Side-chain swaps in a minibinder against a Luteimonas fimbrial protein

A lone aspartate is the only charged residue in this site on an isopeptide-forming domain-containing fimbrial protein from Luteimonas. The rest is mostly threonine-rich strands, with valine, alanine and tyrosine among them and loops at the margins. The binder is a helical miniprotein of 88 residues. All structures and binding outcomes here are computed predictions, and none comes from an experiment.

Target sequence: ADATGSVGNVVVASNPAGGNDPEPVCTSCETEHPVVATSITVAKTSNPATGSEVSPGDTLTYTLTATVANSATTEVLTLSDTLGTGLTFGSVTDAGAFACTGALTCTLPAGTLPGVYTLTYTATVNADATGSVGNVVVASNPAGGNDPEPVCT

Starting binder sequence: SPLTAREQNEIWLEALRQALEQMRASGDPRYEPFIRMLEEALEAGEGAAEKFAEILIAMLQEGLFTGPPAQEFLRYIREVNERIRRAQ

Structure prediction before any mutation:
Amino acid sequence: ADATGSVGNVVVASNPAGGNDPEPVCTSCETEHPVVATSITVAKTSNPATGSEVSPGDTLTYTLTATVANSATTEVLTLSDTLGTGLTFGSVTDAGAFACTGALTCTLPAGTLPGVYTLTYTATVNADATGSVGNVVVASNPAGGNDPEPVCT
Amino acid sequence: SPLTAREQNEIWLEALRQALEQMRASGDPRYEPFIRMLEEALEAGEGAAEKFAEILIAMLQEGLFTGPPAQEFLRYIREVNERIRRAQ
């Protein structure tokens, strides 16, 4: 749901008390401006799709999609991805606008303009994998900062 | 001066229209659900960037990202990001 607020300003027109002049009429003495807050959402998808069967040795391709809307970010956005048991990391095949380091931690800098940002990486199903394999992304920004907490969808 | 949220939304709506035209032209029945999503996004008229992302995500979930309409969808996203960046 879209959350909005507004700000306004009012000018009051008046006469000195007791004068003979008519009370002034102000027909356009206020302004109002809707406030539209930054929106940050993150999603992860896989190929083959989640729920599909895979075999040992298969390559999985993961895409992380971050959507920044309305206003630019003011804090760094961090995506931290953790591969589950049974997967071995391949490579980041397309980082897009993200800077990726270490244990698959990828960031968009503070000041990222509204837009849709993707990154893609691969993992391989281990030869000894059993049951199912999966992974989880955590999206975060600094606590107490000016940006909303990212929403995973 | 920077684009307003409404102006940004109009750029995304234009990209949705172009994506819809291209997807219809493909004639591939696998894309019919995405055509419906594009039509609904255009009718809504708001939140176009989020809708674009939702449709991309749905296409990726169906494994369609390697076909021509999915590749064009990614190209539209990158072009809009760049257009908004340049307008700032």
């Amino acid at each position: 749901a879209d959350a909005t607020g507004s700000v306004g300003n009012v000018v009051v027109a008046s006469n000195p008390a007791g004068g003979n002049d008519p009370e002034p009429v102000c027909t356009s003495c206020e302004t109002e401006h809707p406030v539209v807050a930054t929106s940050i959402t993150v999603a992860k998808t896989s190929n083959p799709a989640t729920g599909s069967e895979v075999s040992p040795g298969d390559t999985l391709t993961y895409t992380l999609t971050a959507t920044v809307a309305n206003s630019a970010t003011t804090e760094v956005l961090t995506l931290s991805d953790t591969l589950g048991t049974g997967l071995t990391f391949g490579s980041v095949t397309d980082a897009g606008a993200f800077a990726c380091t270490g244990a698959l931690t990828c960031t968009l800098p503070a000041g990222t303009l509204p837009g849709v940002y993707t990154l893609t990486y691969t993992a391989t199903v281990n030869a000894d994998a059993t049951g199912s394999v999966g992974n989880v992304v955590v999206a975060s920004n600094p606590a107490g900062g000016n940006d909303p907490e990212p929403v995973c969808t | 001066s920077p684009l307003t949220a409404r102006e940004q939304n109009e750029i995304w709506l234009e990209a949705l229209r172009q994506a819809l035209e291209q997807m219809r032209a493909s004639g591939d029945p696998r894309y019919e659900p995405f055509i419906r999503m594009l039509e609904e996004a255009l009718e809504a008229g708001e939140g176009a960037a989020e809708k674009f992302a939702e449709i991309l995500i749905a296409m990726l979930q169906e494994g369609l990202f390697t076909g021509p309409p999915a590749q064009e969808f990614l190209r539209y996203i990158r072009e809009v990001n760049e257009r908004i960046r340049r307008a700032q």

At the start, binder helix 3 lies across the target's Ala43, Thr45, Thr63 and Thr65, while helices 1 and 4 meet the stretch from Leu113 to Thr118. Helix 4 also reaches the target's aspartate, Asp94. Each variant carries swaps in the binder and is compared with the baseline, the best design so far.

A5R replaces a helix 1 alanine that only grazes the target's Asn70. The predicted effect is strongly positive, and this variant becomes the baseline. Arg5 rests against target loop residues Val36 and Asn70 and hydrogen bonds to the latter. Its length probably lets it span a gap that a methyl group cannot.

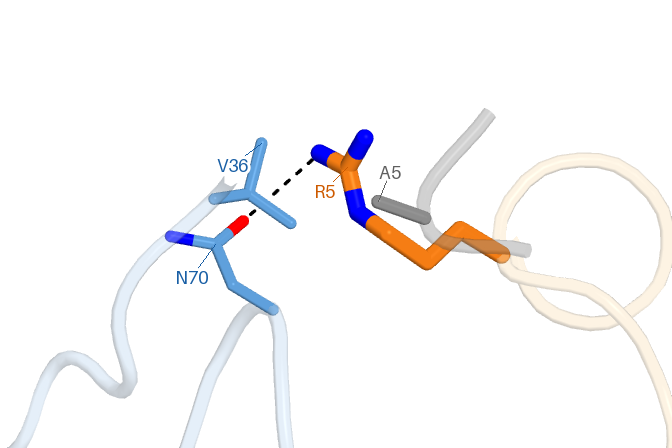
A5R near Val36 and Asn70, with the old side chain in gray, the new one in orange and target residues in blue. Here and below, any dashes link polar atoms that lie close in one sampled model; only those that persist from model to model count as bonds in the text.

R5P replaces that arginine, and L60A shortens a helix 3 leucine lying on the target's Thr45 and Thr63. Computed binding goes down sharply, and the binder has no reliable placement. Proline may disturb helix 1 and alanine may leave the threonines uncovered, but the two effects cannot be separated.

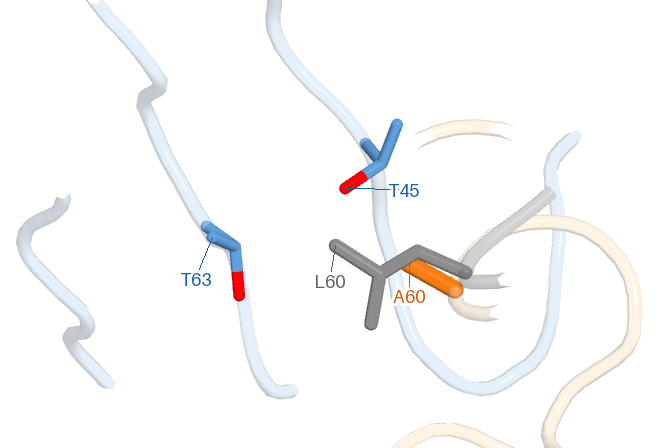
L60A beside target residues Thr45 and Thr63.

E50I, A53L and T66H come together. In helix 3, Glu50 touches the target's Ala69 and Ala53 its Val116, while binder loop residue Thr66 has no lasting partner. The combination is predicted to be highly deleterious and is dropped. No dependable bound arrangement emerges. Leucine may be too bulky for the space beside Val116, though any of the swaps could be responsible.

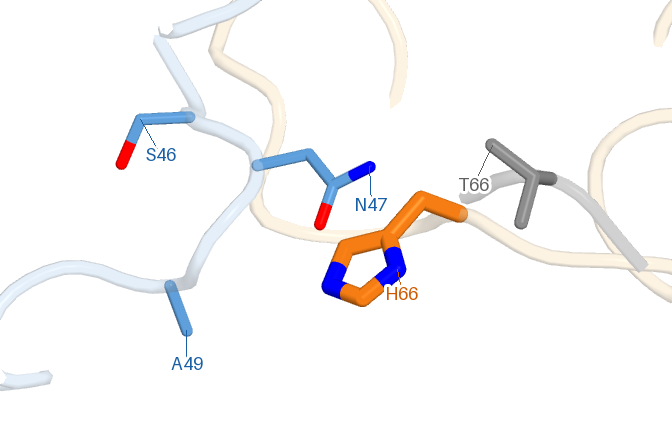
T66H near target residues Ser46, Asn47 and Ala49, with the variant laid onto the baseline's pose.

E50Q removes the charge from the glutamate on target Ala69, and Q88R adds one to the binder's last residue, which leans on target Leu113. The modelled interface deteriorates, so the baseline stands. Arg88 still meets Leu113, but Gln50 leaves Ala69 and only brushes target Thr67. That lost packing may account for the decline, although neither swap is tested alone.

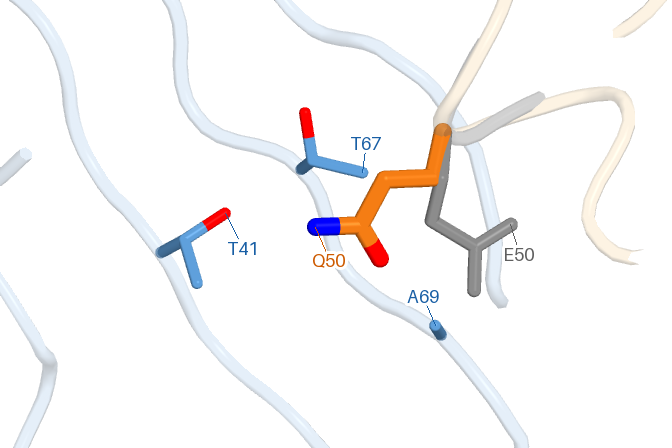
E50Q with target residues Thr41, Thr67 and Ala69.

N81L changes a helix 4 asparagine that hydrogen bonds to the backbone of target Val116 and sits against Tyr117. The predicted effect is strongly negative, and Asn81 stays. The variant cannot be placed with confidence. Leucine is similar in size but its side chain cannot hydrogen bond, which suggests that the strand's backbone needs a polar partner here.

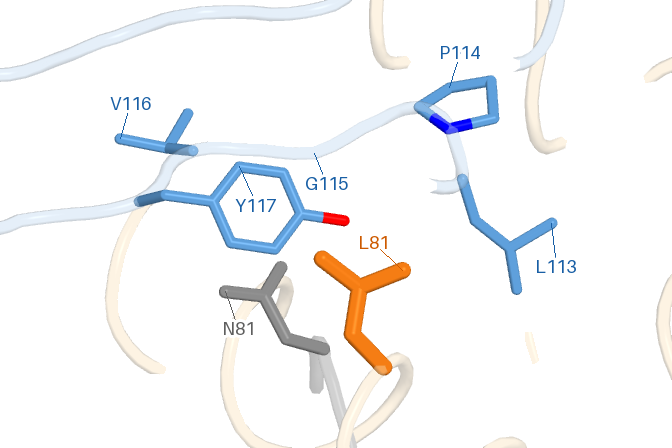
N81L beside the target stretch from Leu113 to Tyr117.

R5H, L56M and N81Y span three helices. Arg5 engages the target's Val36 and Asn70, Leu56 skims its Thr65 and Thr118, and Asn81 bonds to its Val116 backbone. Computed binding goes down steeply, and the swaps are discarded. The binder's position is again uncertain. Losing Asn81 could be enough, given N81L, and histidine also lacks arginine's reach.

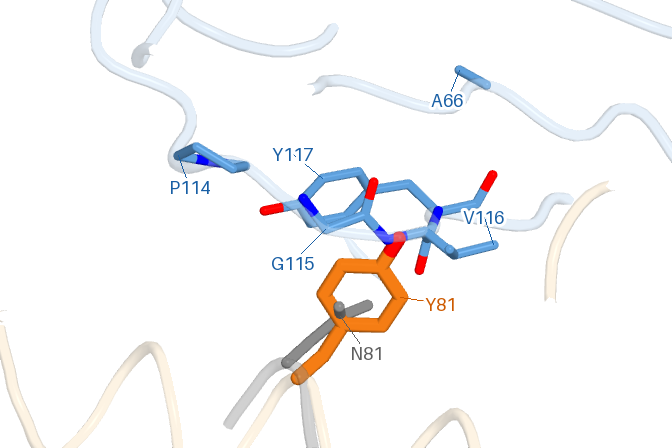
N81Y near target residues Gly115, Val116 and Tyr117, with the variant laid onto the baseline's pose.

L56Y and L74N replace two leucines: Leu56 in helix 3, in faint contact with target Thr65 and Thr118, and Leu74 in helix 4, resting on Thr118. The modelled interface improves, and both swaps enter the baseline. Tyr56 lies against Thr118, Asn74 hydrogen bonds to it, and the binder's Arg78 gains a hydrogen bond to its backbone. Closer engagement of this threonine is a plausible reason, though this variant does not show which swap matters.

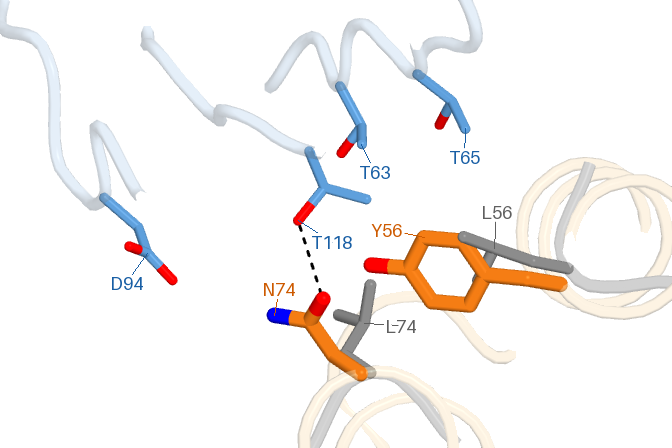
L56Y and L74N with target residues Thr63, Thr65, Asp94 and Thr118.

L60S, N74T and Q88I alter the leucine on target Thr45 and Thr63, the asparagine bonded to Thr118 and the glutamine on Leu113. Together they are predicted to be very deleterious, and none is kept. Ser60 hydrogen bonds to Thr45 but loses Thr63, which the binder's Tyr56 now meets. Thr74 hardly reaches Thr118, and Ile88 stays on Leu113. The new bond apparently cannot make up for the contacts lost at positions 60 and 74.

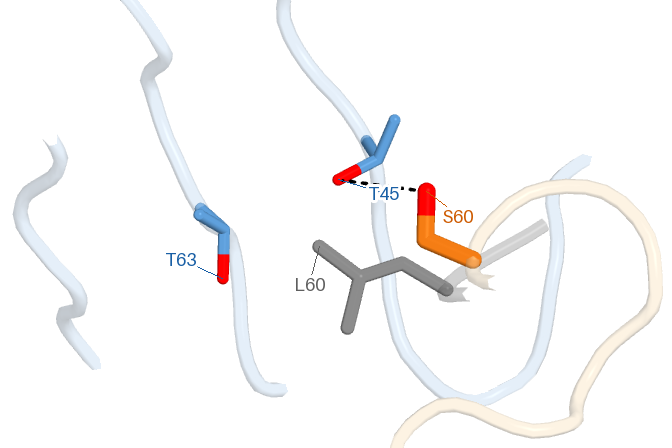
L60S beside target residues Thr45 and Thr63.

R78E reverses the charge of the helix 4 arginine that forms a salt bridge with target Asp94 and hydrogen bonds to Thr118. Computed binding goes down by a wide margin, so the baseline is unchanged. Glu78 loses those interactions and puts its carboxylate close to that of Asp94, where repulsion probably adds to the cost.

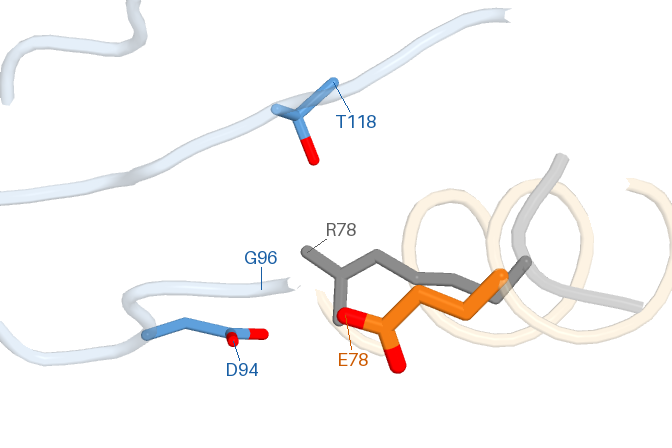
R78E with target residues Asp94, Gly96 and Thr118.

Q8M replaces a helix 1 glutamine that just reaches the target's Pro114. The swap is predicted to be neutral and is not carried forward. Met8 makes fuller contact with the proline, but this added packing seems to count for little.

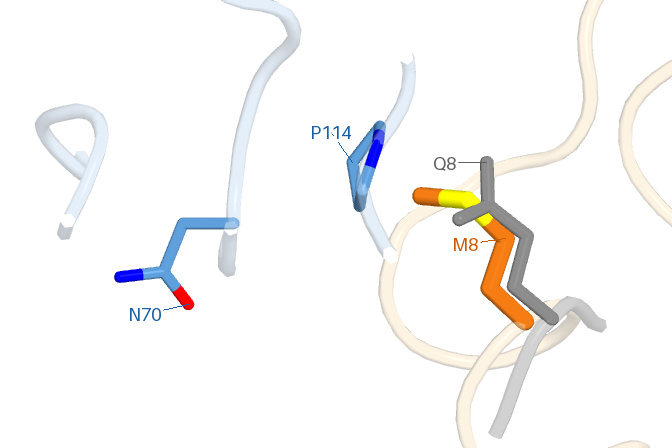
Q8M near target residues Asn70 and Pro114.

W12T, F65G and R78Q remove two aromatic side chains and a charge. Trp12 in helix 1 covers target Gly115 and Val116, loop residue Phe65 covers target Asn47, Thr61 and Thr120, and Arg78 engages Asp94 and Thr118. The modelled interface deteriorates badly, and the baseline stands. The binder's Thr12 and Gly65 hold no stable contacts, and Gln78 only skims Val116 and Thr118. A new contact between Ala53 and target Thr67 seems too little to offset the combined losses.

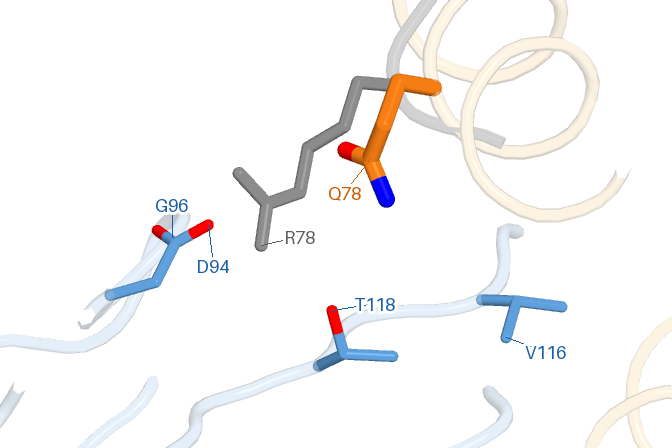
R78Q with target residues Asp94, Gly96, Val116 and Thr118.

F65M, N74L and R78K change the phenylalanine on target Asn47, Thr61 and Thr120, the asparagine bonded to Thr118 and the arginine paired with Asp94. The predicted effect is positive, making this the new baseline. Met65 keeps Asn47 and Thr61, Leu74 rests on Thr118, and Lys78 preserves the salt bridge. The hydrogen bonds to Thr118 disappear, as does the close packing of binder Tyr56 against it, so the contacts do not explain the gain.

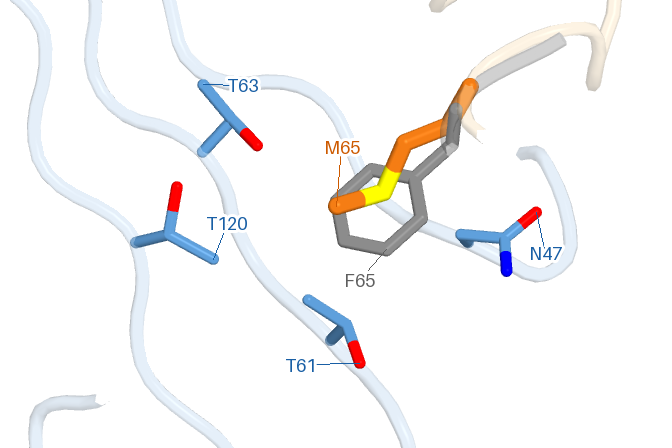
F65M with target residues Asn47, Thr61, Thr63 and Thr120.

R5A puts alanine back in place of the arginine on target Val36 and Asn70. Computed binding goes down a long way, and Arg5 is retained. Ala5 has no consistent partner, and the binder's Arg85 also loses its hold on target Leu113. This mirrors A5R and suggests that the arginine helps seat the binder beyond its own patch.

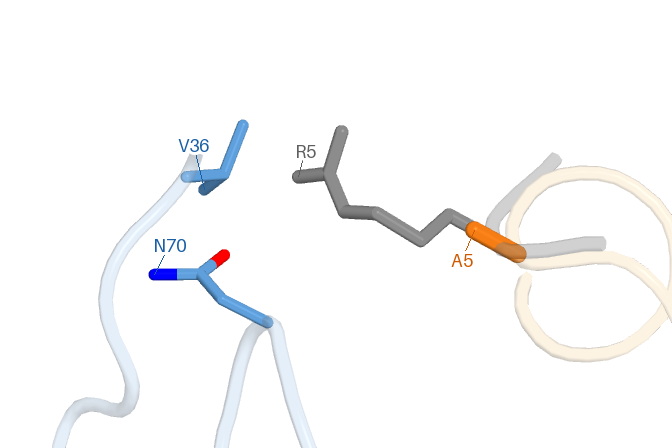
R5A beside target residues Val36 and Asn70.

R5E makes the same position acidic, while R85A trims the helix 4 arginine lying along target Leu113. The pair is predicted to be deleterious and is set aside. Glu5 retains only a light touch on target Asn70, as does Ala85 on Leu113, so shorter reach is a likely cause. The contacts leave unclear why the loss is smaller than with R5A alone.

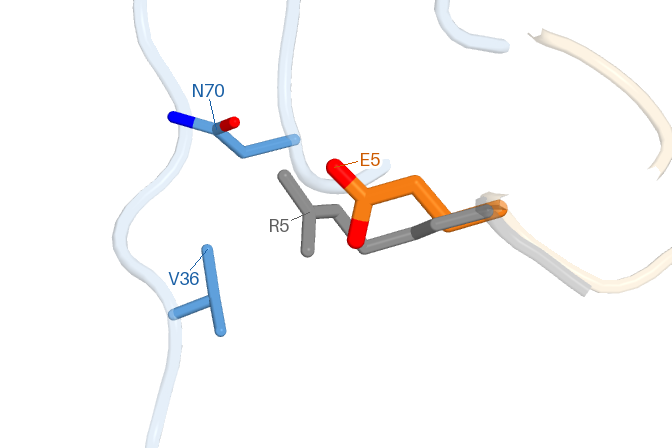
R5E beside target residues Val36 and Asn70.

I77A shrinks a helix 4 isoleucine that sits against the target's Val116. The predicted effect is large and negative, so Ile77 stays. No trustworthy placement is found. Isoleucine probably supplies hydrophobic bulk around the valine that alanine cannot, and it may support the binder's own fold too.

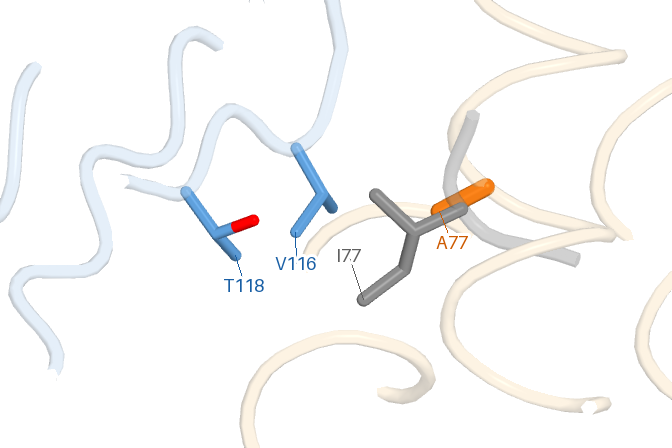
I77A with target residues Val116 and Thr118.

Y56L returns leucine to helix 3, where the tyrosine now only brushes target Thr63, Thr65 and Thr118. The modelled interface deteriorates, and Tyr56 is kept. Leu56 grazes Thr65 and Thr118 but misses Thr63. This single swap supports tyrosine here, perhaps because its ring covers more of the sheet, although such faint contacts explain little.

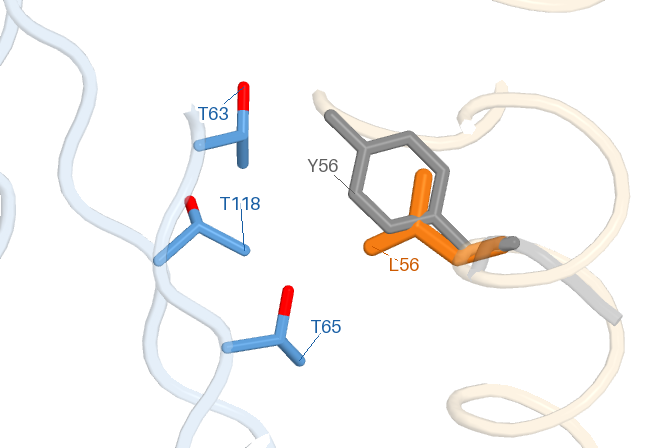
Y56L with target residues Thr63, Thr65 and Thr118.

The best design overall carries A5R, L56Y, F65M and R78K, with position 74 back at its starting leucine. Its predicted binding is far better than that of the start, and its interface is modelled with confidence.

Its sequence: SPLTRREQNEIWLEALRQALEQMRASGDPRYEPFIRMLEEALEAGEGAAEKFAEIYIAMLQEGLMTGPPAQEFLRYIKEVNERIRRAQ

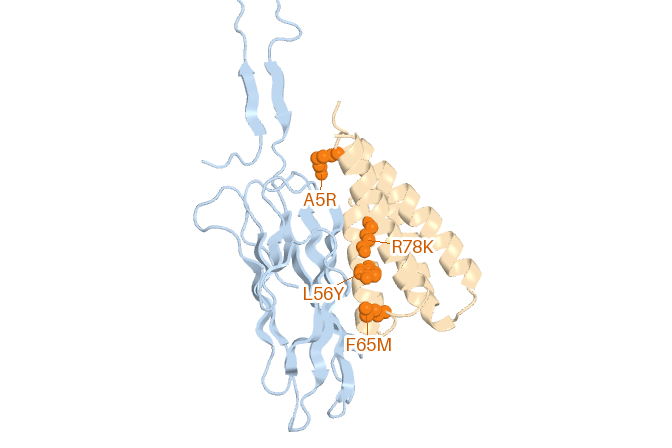
The whole final complex, with the target in pale blue, the binder in pale orange and the side chains that differ from the start as orange spheres.

The predictions favor a binder that combines a few well-placed polar groups with hydrophobic cover of the target's strands. Single swaps give the clearest case for arginine at position 5, reaching target Val36 and Asn70, for asparagine at 81, bonding to the Val116 backbone, and for isoleucine at 77, against that same valine. Position 78 is best left positive opposite target Asp94, as lysine or arginine, and tyrosine is preferred to leucine at 56.

Evidence from combined swaps is less direct. It favors keeping Trp12 and a small Ala53 on target Val116, Leu60 over Thr45 and Thr63, and a sizeable hydrophobic residue such as methionine at 65 by Asn47 and Thr61. Leucine and asparagine both appear at binder position 74 in improved designs, and position 8 accepts glutamine or methionine. The predictions argue against an acid facing Asp94, against giving up the hydrogen bond at 81, and against trimming the side chains that reach Asn70 or cover Val116 and the threonines.